# Reading a binder interface: a minibinder against FosB

The starting design was a helical minibinder of 89 residues, set against a largely β-stranded surface of the metallothiol transferase FosB from Legionella.

Target sequence: MLPKNACLRHVALAVHKLDDCEQFYNLLGMHTELKTDDYAYLTGNGDNISLHKLHATFEATQRLEHIGFALDSIQGVDQLFHNLKKHGFNIAHPPKTFGIGTHSFSVFDPDGIKVEFTYHPPMWVKQ

Starting binder: SPKMSDESRQQIMMDMMRLADDYVEAAKSASSGSSLGKARMEDAKQRIKRMYKALKKKYGDEGKEMWKKFLDLVEKRHGKDAADVFSGF

All structures and binding outcomes here were computed, and none was measured in an experiment.

Helix 1 made most of the contacts, lying across the target's His10, Tyr41, Phe98 and His120. Helix 2 ran along the target from Glu33 to Tyr39 and reached its Phe58, while helix 3 approached its Lys96. Each mutant was made from the best binder so far, called the reference, and compared with it.

## 1. Positions 12 and 58

Isoleucine 12 to phenylalanine, with lysine 58 to histidine, was predicted to make the binder less potent. The larger Phe12 reached the target's Thr36, but the shorter His58 lost lysine's hydrogen bonds to the target backbone. Binder Ala54 and Leu55 also left target Leu34, suggesting that the ring displaced its neighbours.

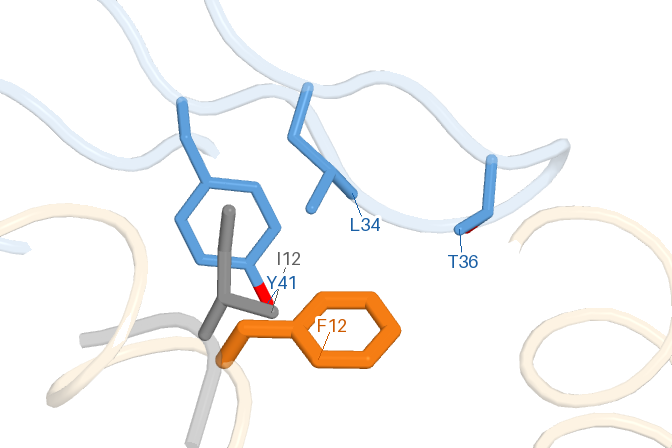
Isoleucine 12 to phenylalanine beside target Leu34, Thr36 and Tyr41, with the old side chain gray, the new one orange and target residues blue. Here and below, any dashes link polar atoms that lie close in one sampled model; the text goes by what most predictions agree on, which may be fewer bonds.

## 2. Positions 39 and 40

With alanine 39 to leucine and arginine 40 to lysine, predicted affinity roughly matched the reference. Neither new side chain touched the target consistently. Binder positions 40 and 43 lost contact with target Phe58, apparently at little cost.

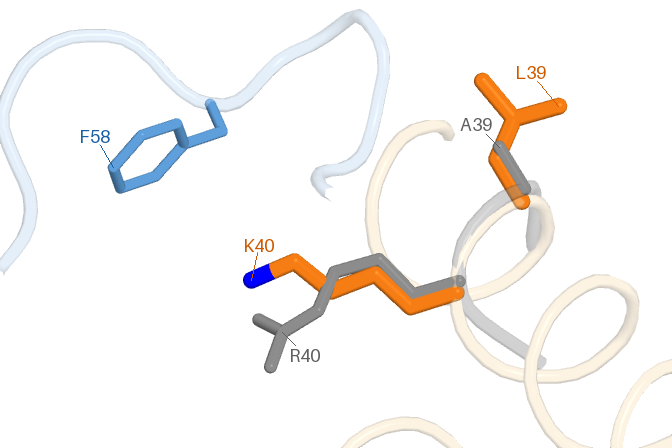
Arginine 40 to lysine and alanine 39 to leucine, with target Phe58.

## 3. Positions 10, 11 and 39

Under glutamine 10 to methionine, glutamine 11 to leucine and alanine 39 to leucine, modelled binding was essentially unaffected. Met10 traded a hydrogen bond to target His120 for contact with target Thr118. Leu11 gave up glutamine's hydrogen bonds but still lay against target His10 and Tyr41, and Leu39 met target Phe58. Nonpolar gains may have balanced polar losses.

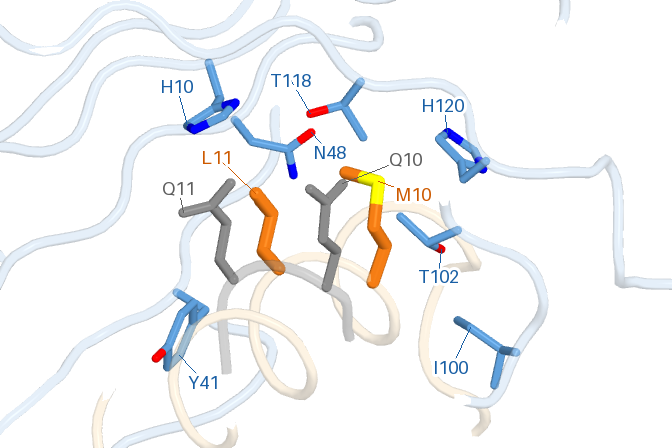
Glutamine 11 to leucine and glutamine 10 to methionine near target His10, Tyr41, Thr118 and His120.

## 4. Positions 47 and 73

Arginine 47 to phenylalanine, with leucine 73 to phenylalanine, rendered the binder far less potent in the prediction. Phe47 touched target Asp38 and Tyr39, and Phe73 touched target Gly99, but binder Ser5 lost its hydrogen bonds to target Glu33. Placing a nonpolar ring instead of a positive charge beside an aspartate was one plausible cost.

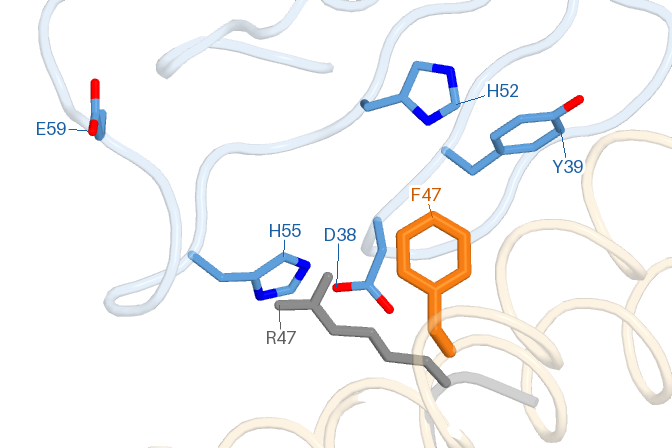
Arginine 47 to phenylalanine near target Asp38 and Tyr39.

## 5. Positions 6, 8 and 11

For aspartate 6 to proline, serine 8 to threonine and glutamine 11 to leucine, computed affinity stayed about level. Pro6 added contact with target Ile100, while Thr8 kept serine's hydrogen bonds and added one to target Thr43. Leu11 again shed the polar contacts of glutamine without an evident net penalty.

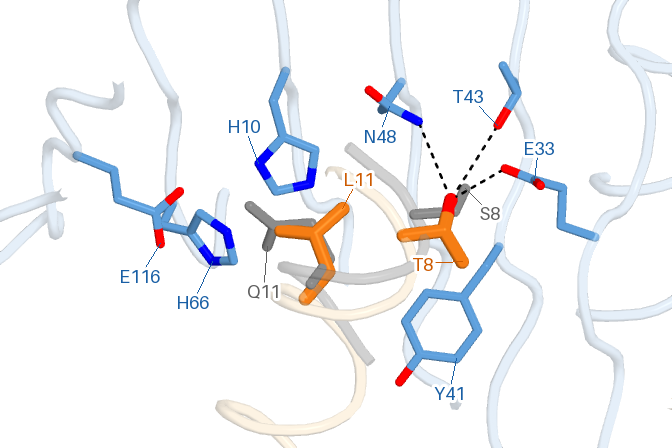
Glutamine 11 to leucine and serine 8 to threonine near target His10, Glu33, Thr43 and Asn48.

## 6. Positions 10, 62 and 77

Under glutamine 10 to methionine, glutamate 62 to glutamine and arginine 77 to glutamate, predicted binding was better, and all three were carried into the new reference. Arg77 had faced the like charge of target Lys96, whereas Glu77 formed a salt bridge with it. Met10 again reached target Thr118, and Gln62 made no lasting contact. Charge reversal offered an attractive explanation, though it was not tested alone.

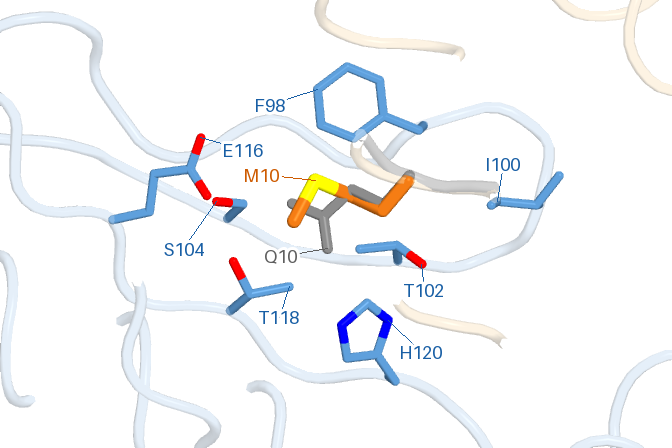
Glutamine 10 to methionine near target Thr102, Thr118 and His120.

## 7. Positions 6 and 73

Aspartate 6 to asparagine, with leucine 73 to methionine, left the expected potency about equal. Asn6 exchanged contact with target Met123 for a hydrogen bond to the backbone of target Pro121. Met73 rested on target Phe98 as leucine had, a conservative exchange.

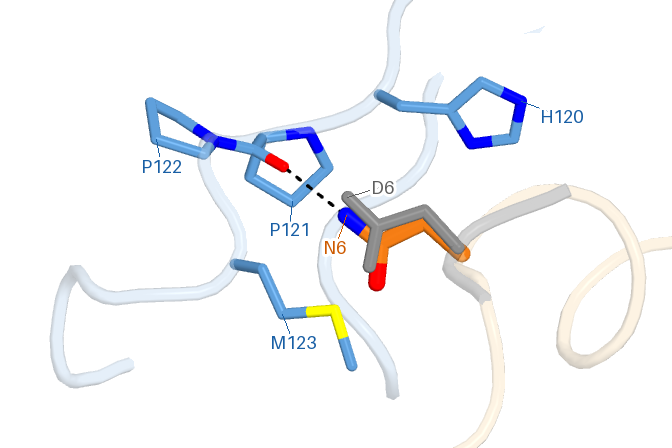
Aspartate 6 to asparagine near target His120, Pro121 and Met123.

## 8. Positions 15 and 47

With aspartate 15 to threonine and arginine 47 to leucine, predicted affinity decreased sharply. Thr15 lost aspartate's hydrogen bonds to target Tyr41 and His52. Leu47 could keep neither arginine's salt bridge with target Asp38 nor its hydrogen bond to target His55. Either set of polar losses could have been responsible.

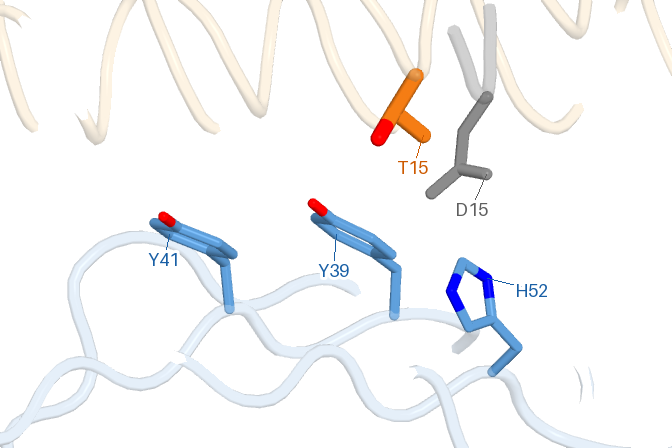
Aspartate 15 to threonine near target Tyr39, Tyr41 and His52.

## 9. Positions 13, 51 and 73

Under methionine 13 to phenylalanine, methionine 51 to leucine and leucine 73 to aspartate, modelled binding improved, and this mutant became the reference. Where methionine had made no stable contact, Phe13 covered the hydrophobic target residues Phe98 and Ile100. Leu51 stayed on target Tyr39 and Tyr41 and added Thr36. Asp73 remained against target Phe98 while hydrogen-bonding to the backbone of target Gly99. Any of these could have helped.

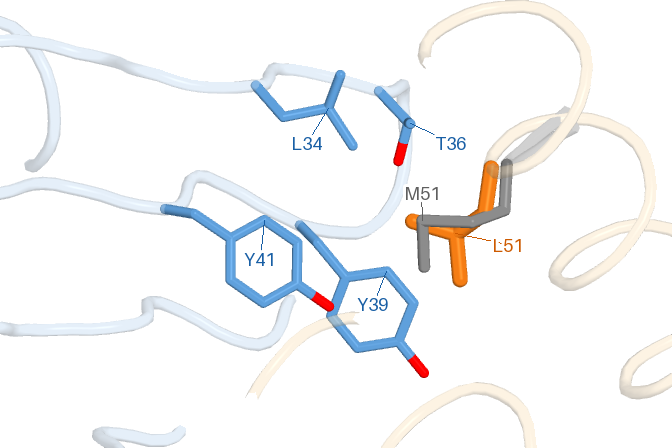
Methionine 51 to leucine near target Thr36, Tyr39 and Tyr41.

## 10. Positions 4 and 73

Methionine 4 to lysine, with aspartate 73 to glutamine, was predicted to make the binder more potent, and both entered the reference. Met4 had only grazed target Glu33, whereas Lys4 hydrogen-bonded to target Asn45. Nearby, binder Asp6 gained a bond to the backbone of target Met123. Gln73 preserved aspartate's contacts, so the visible gains lay near the binder's N-terminus, although neither substitution was isolated.

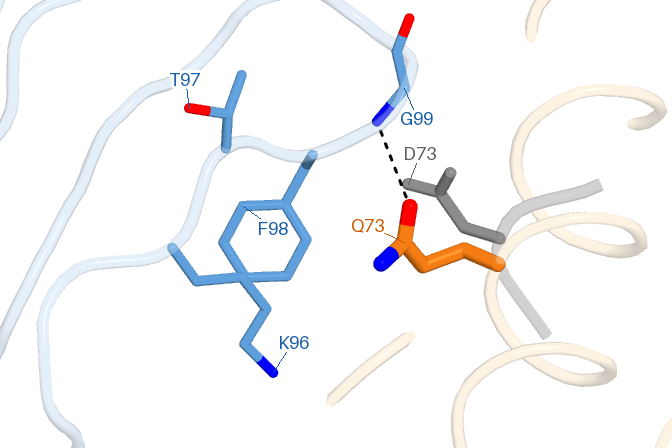
Aspartate 73 to glutamine near target Phe98 and Gly99.

## 11. Positions 12, 18 and 73

For isoleucine 12 to valine, arginine 18 to asparagine and glutamine 73 to asparagine, computed affinity fell steeply. Every side chain became smaller. Val12 kept its partners, but Asn18 lost the salt bridge to target Glu116, which had perhaps outweighed repulsion from target Lys114. Asn73 lost the bond to target Gly99, and binder Lys4 left target Asn45.

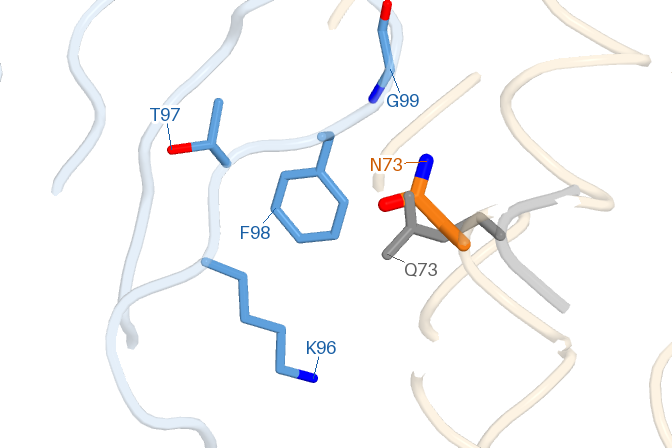
Glutamine 73 to asparagine near target Phe98 and Gly99.

## 12. Positions 15, 18 and 55

Under aspartate 15 to asparagine, arginine 18 to tyrosine and leucine 55 to phenylalanine, predicted binding was worse. Asn15 retained the hydrogen bond to target Tyr41 but not to His52. Tyr18 lay against target His93 and Phe98, which apparently did not make up for the lost polar contacts, including the bridge to target Glu116. Phe55, like leucine, only brushed target Leu34.

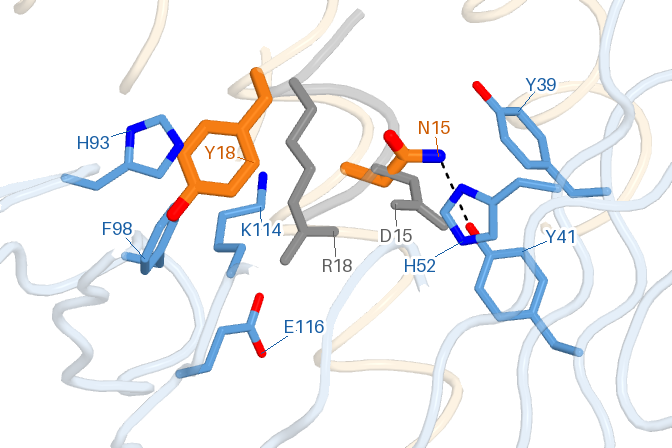
Aspartate 15 to asparagine and arginine 18 to tyrosine near target Tyr41, His52, Phe98 and Glu116.

## 13. Positions 10, 15 and 63

Methionine 10 to asparagine, aspartate 15 to threonine and glycine 63 to isoleucine made the binder much less potent in the model. Asn10 hydrogen-bonded to target Thr102 and His120 but left Thr118, and Ile63 found no steady partner. Thr15 lacked the bond to target His52, as had every replacement of Asp15, hinting that this bond mattered.

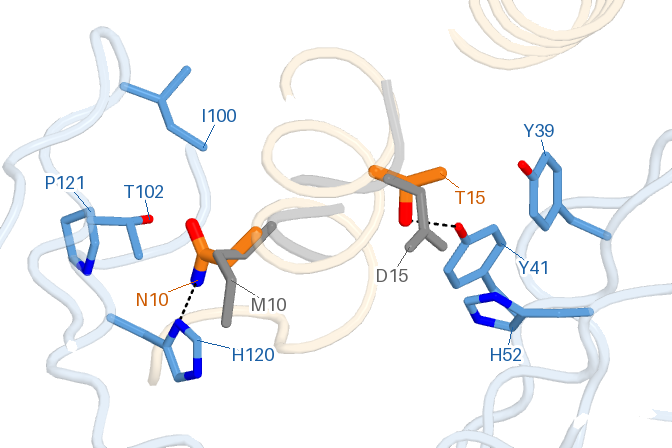
Methionine 10 to asparagine and aspartate 15 to threonine near target Tyr41, His52, Thr102 and His120.

## 14. Positions 7 and 12

With glutamate 7 to leucine and isoleucine 12 to leucine, expected affinity decreased. Leu7 lost the hydrogen bond to target His120 and contact with target Arg9 and His10, a polar setting that probably suited a carboxylate better. Leu12 still touched target Leu34 and Tyr41, so its contacts revealed no cost.

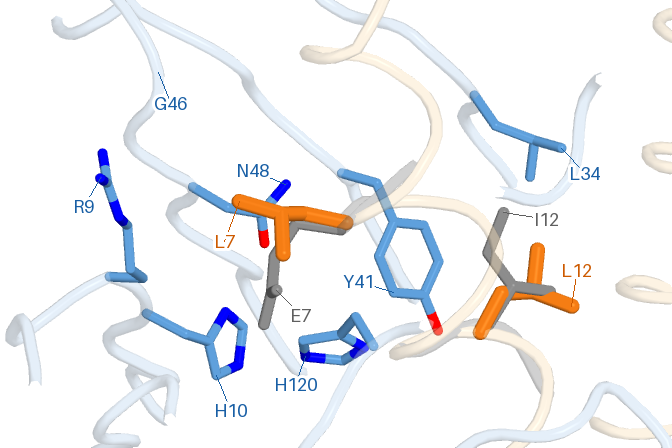
Glutamate 7 to leucine and isoleucine 12 to leucine near target Arg9, His10, Leu34, Tyr41 and His120.

## 15. Positions 9 and 55

Under arginine 9 to histidine and leucine 55 to isoleucine, predicted binding was about unchanged, so the reference stood. His9 replaced a salt bridge to target Glu33 with a hydrogen bond and stayed against target Met123 and Trp124. Binder Lys58 formed its own bridge to that glutamate, possibly compensating. Ile55 remained marginal to the interface.

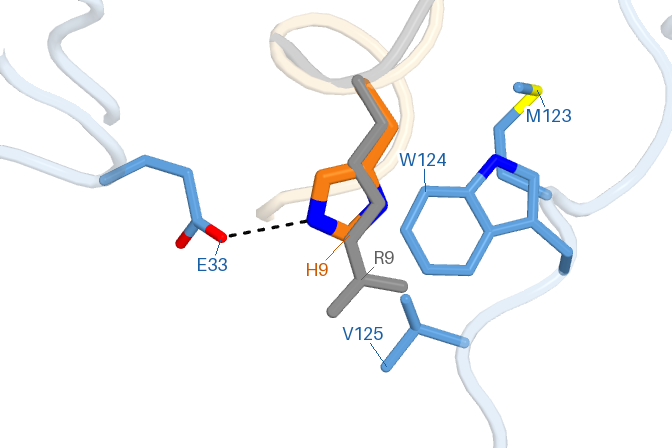
Arginine 9 to histidine near target Glu33, Met123 and Trp124.

## 16. Positions 14, 54 and 66

Methionine 14 to phenylalanine, alanine 54 to leucine and methionine 66 to tyrosine were predicted to make the binder far less potent. Phe14 extended to target Thr102 and Ser104, Leu54 reached target Thr36, and Tyr66 moved from target Trp124 to Ile100. Meanwhile, binder Lys4 and Ser8 lost their bonds to target Asn45 and Thr43, respectively. The added bulk may have unseated helix 1.

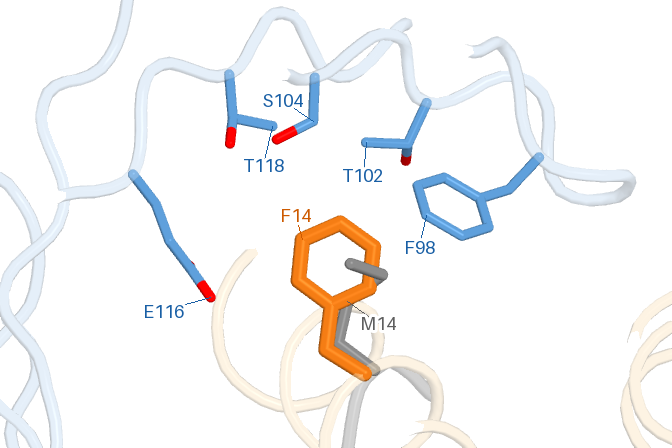
Methionine 14 to phenylalanine near target Phe98, Thr102 and Ser104.

## What the target wants

The best design was mutant 10, with a confidently modelled interface and far better predicted binding than the start. It had accumulated Lys4, Met10, Phe13, Leu51, Gln62, Gln73 and Glu77.

Final binder: SPKKSDESRMQIFMDMMRLADDYVEAAKSASSGSSLGKARMEDAKQRIKRLYKALKKKYGDQGKEMWKKFLDQVEKEHGKDAADVFSGF

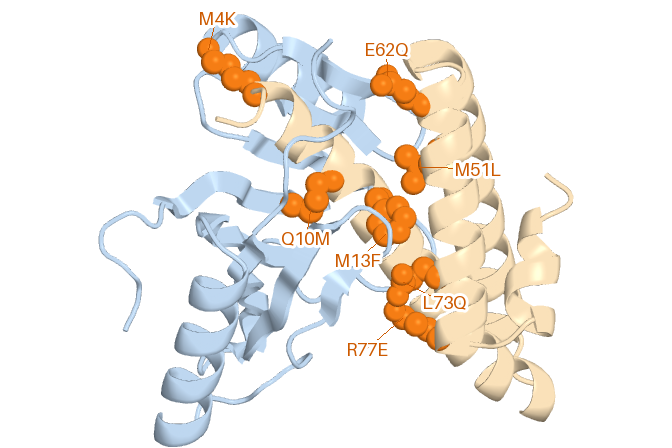
The final complex, with the target pale blue, the binder pale orange and side chains that differ from the start as orange spheres.

Because substitutions came in groups, the preferences at single positions remained inferences. The predictions favored nonpolar side chains of fitting size: binder Ile12 and Leu51 against target Tyr41, Phe13 and Met14 against target Phe98, and Met10 against target Thr118.

Around these, they favored matched polar partners: binder Glu7 with target His120, Asp15 with target Tyr41 and His52, Arg18 with target Glu116, Arg47 near target Asp38, and Glu77 with target Lys96. Binder Lys4 reaching target Asn45 and Gln73 reaching the target's Gly99 backbone also accompanied improvement. Binder positions 6, 9, 11, 39 and 40 tolerated the changes tried.

The predictions argued against stripping the charge from binder positions 7, 15, 18 or 47, replacing Ile12, or enlarging positions 14, 54 and 66 together. Extra bulk was not favored when it came at the expense of established polar contacts.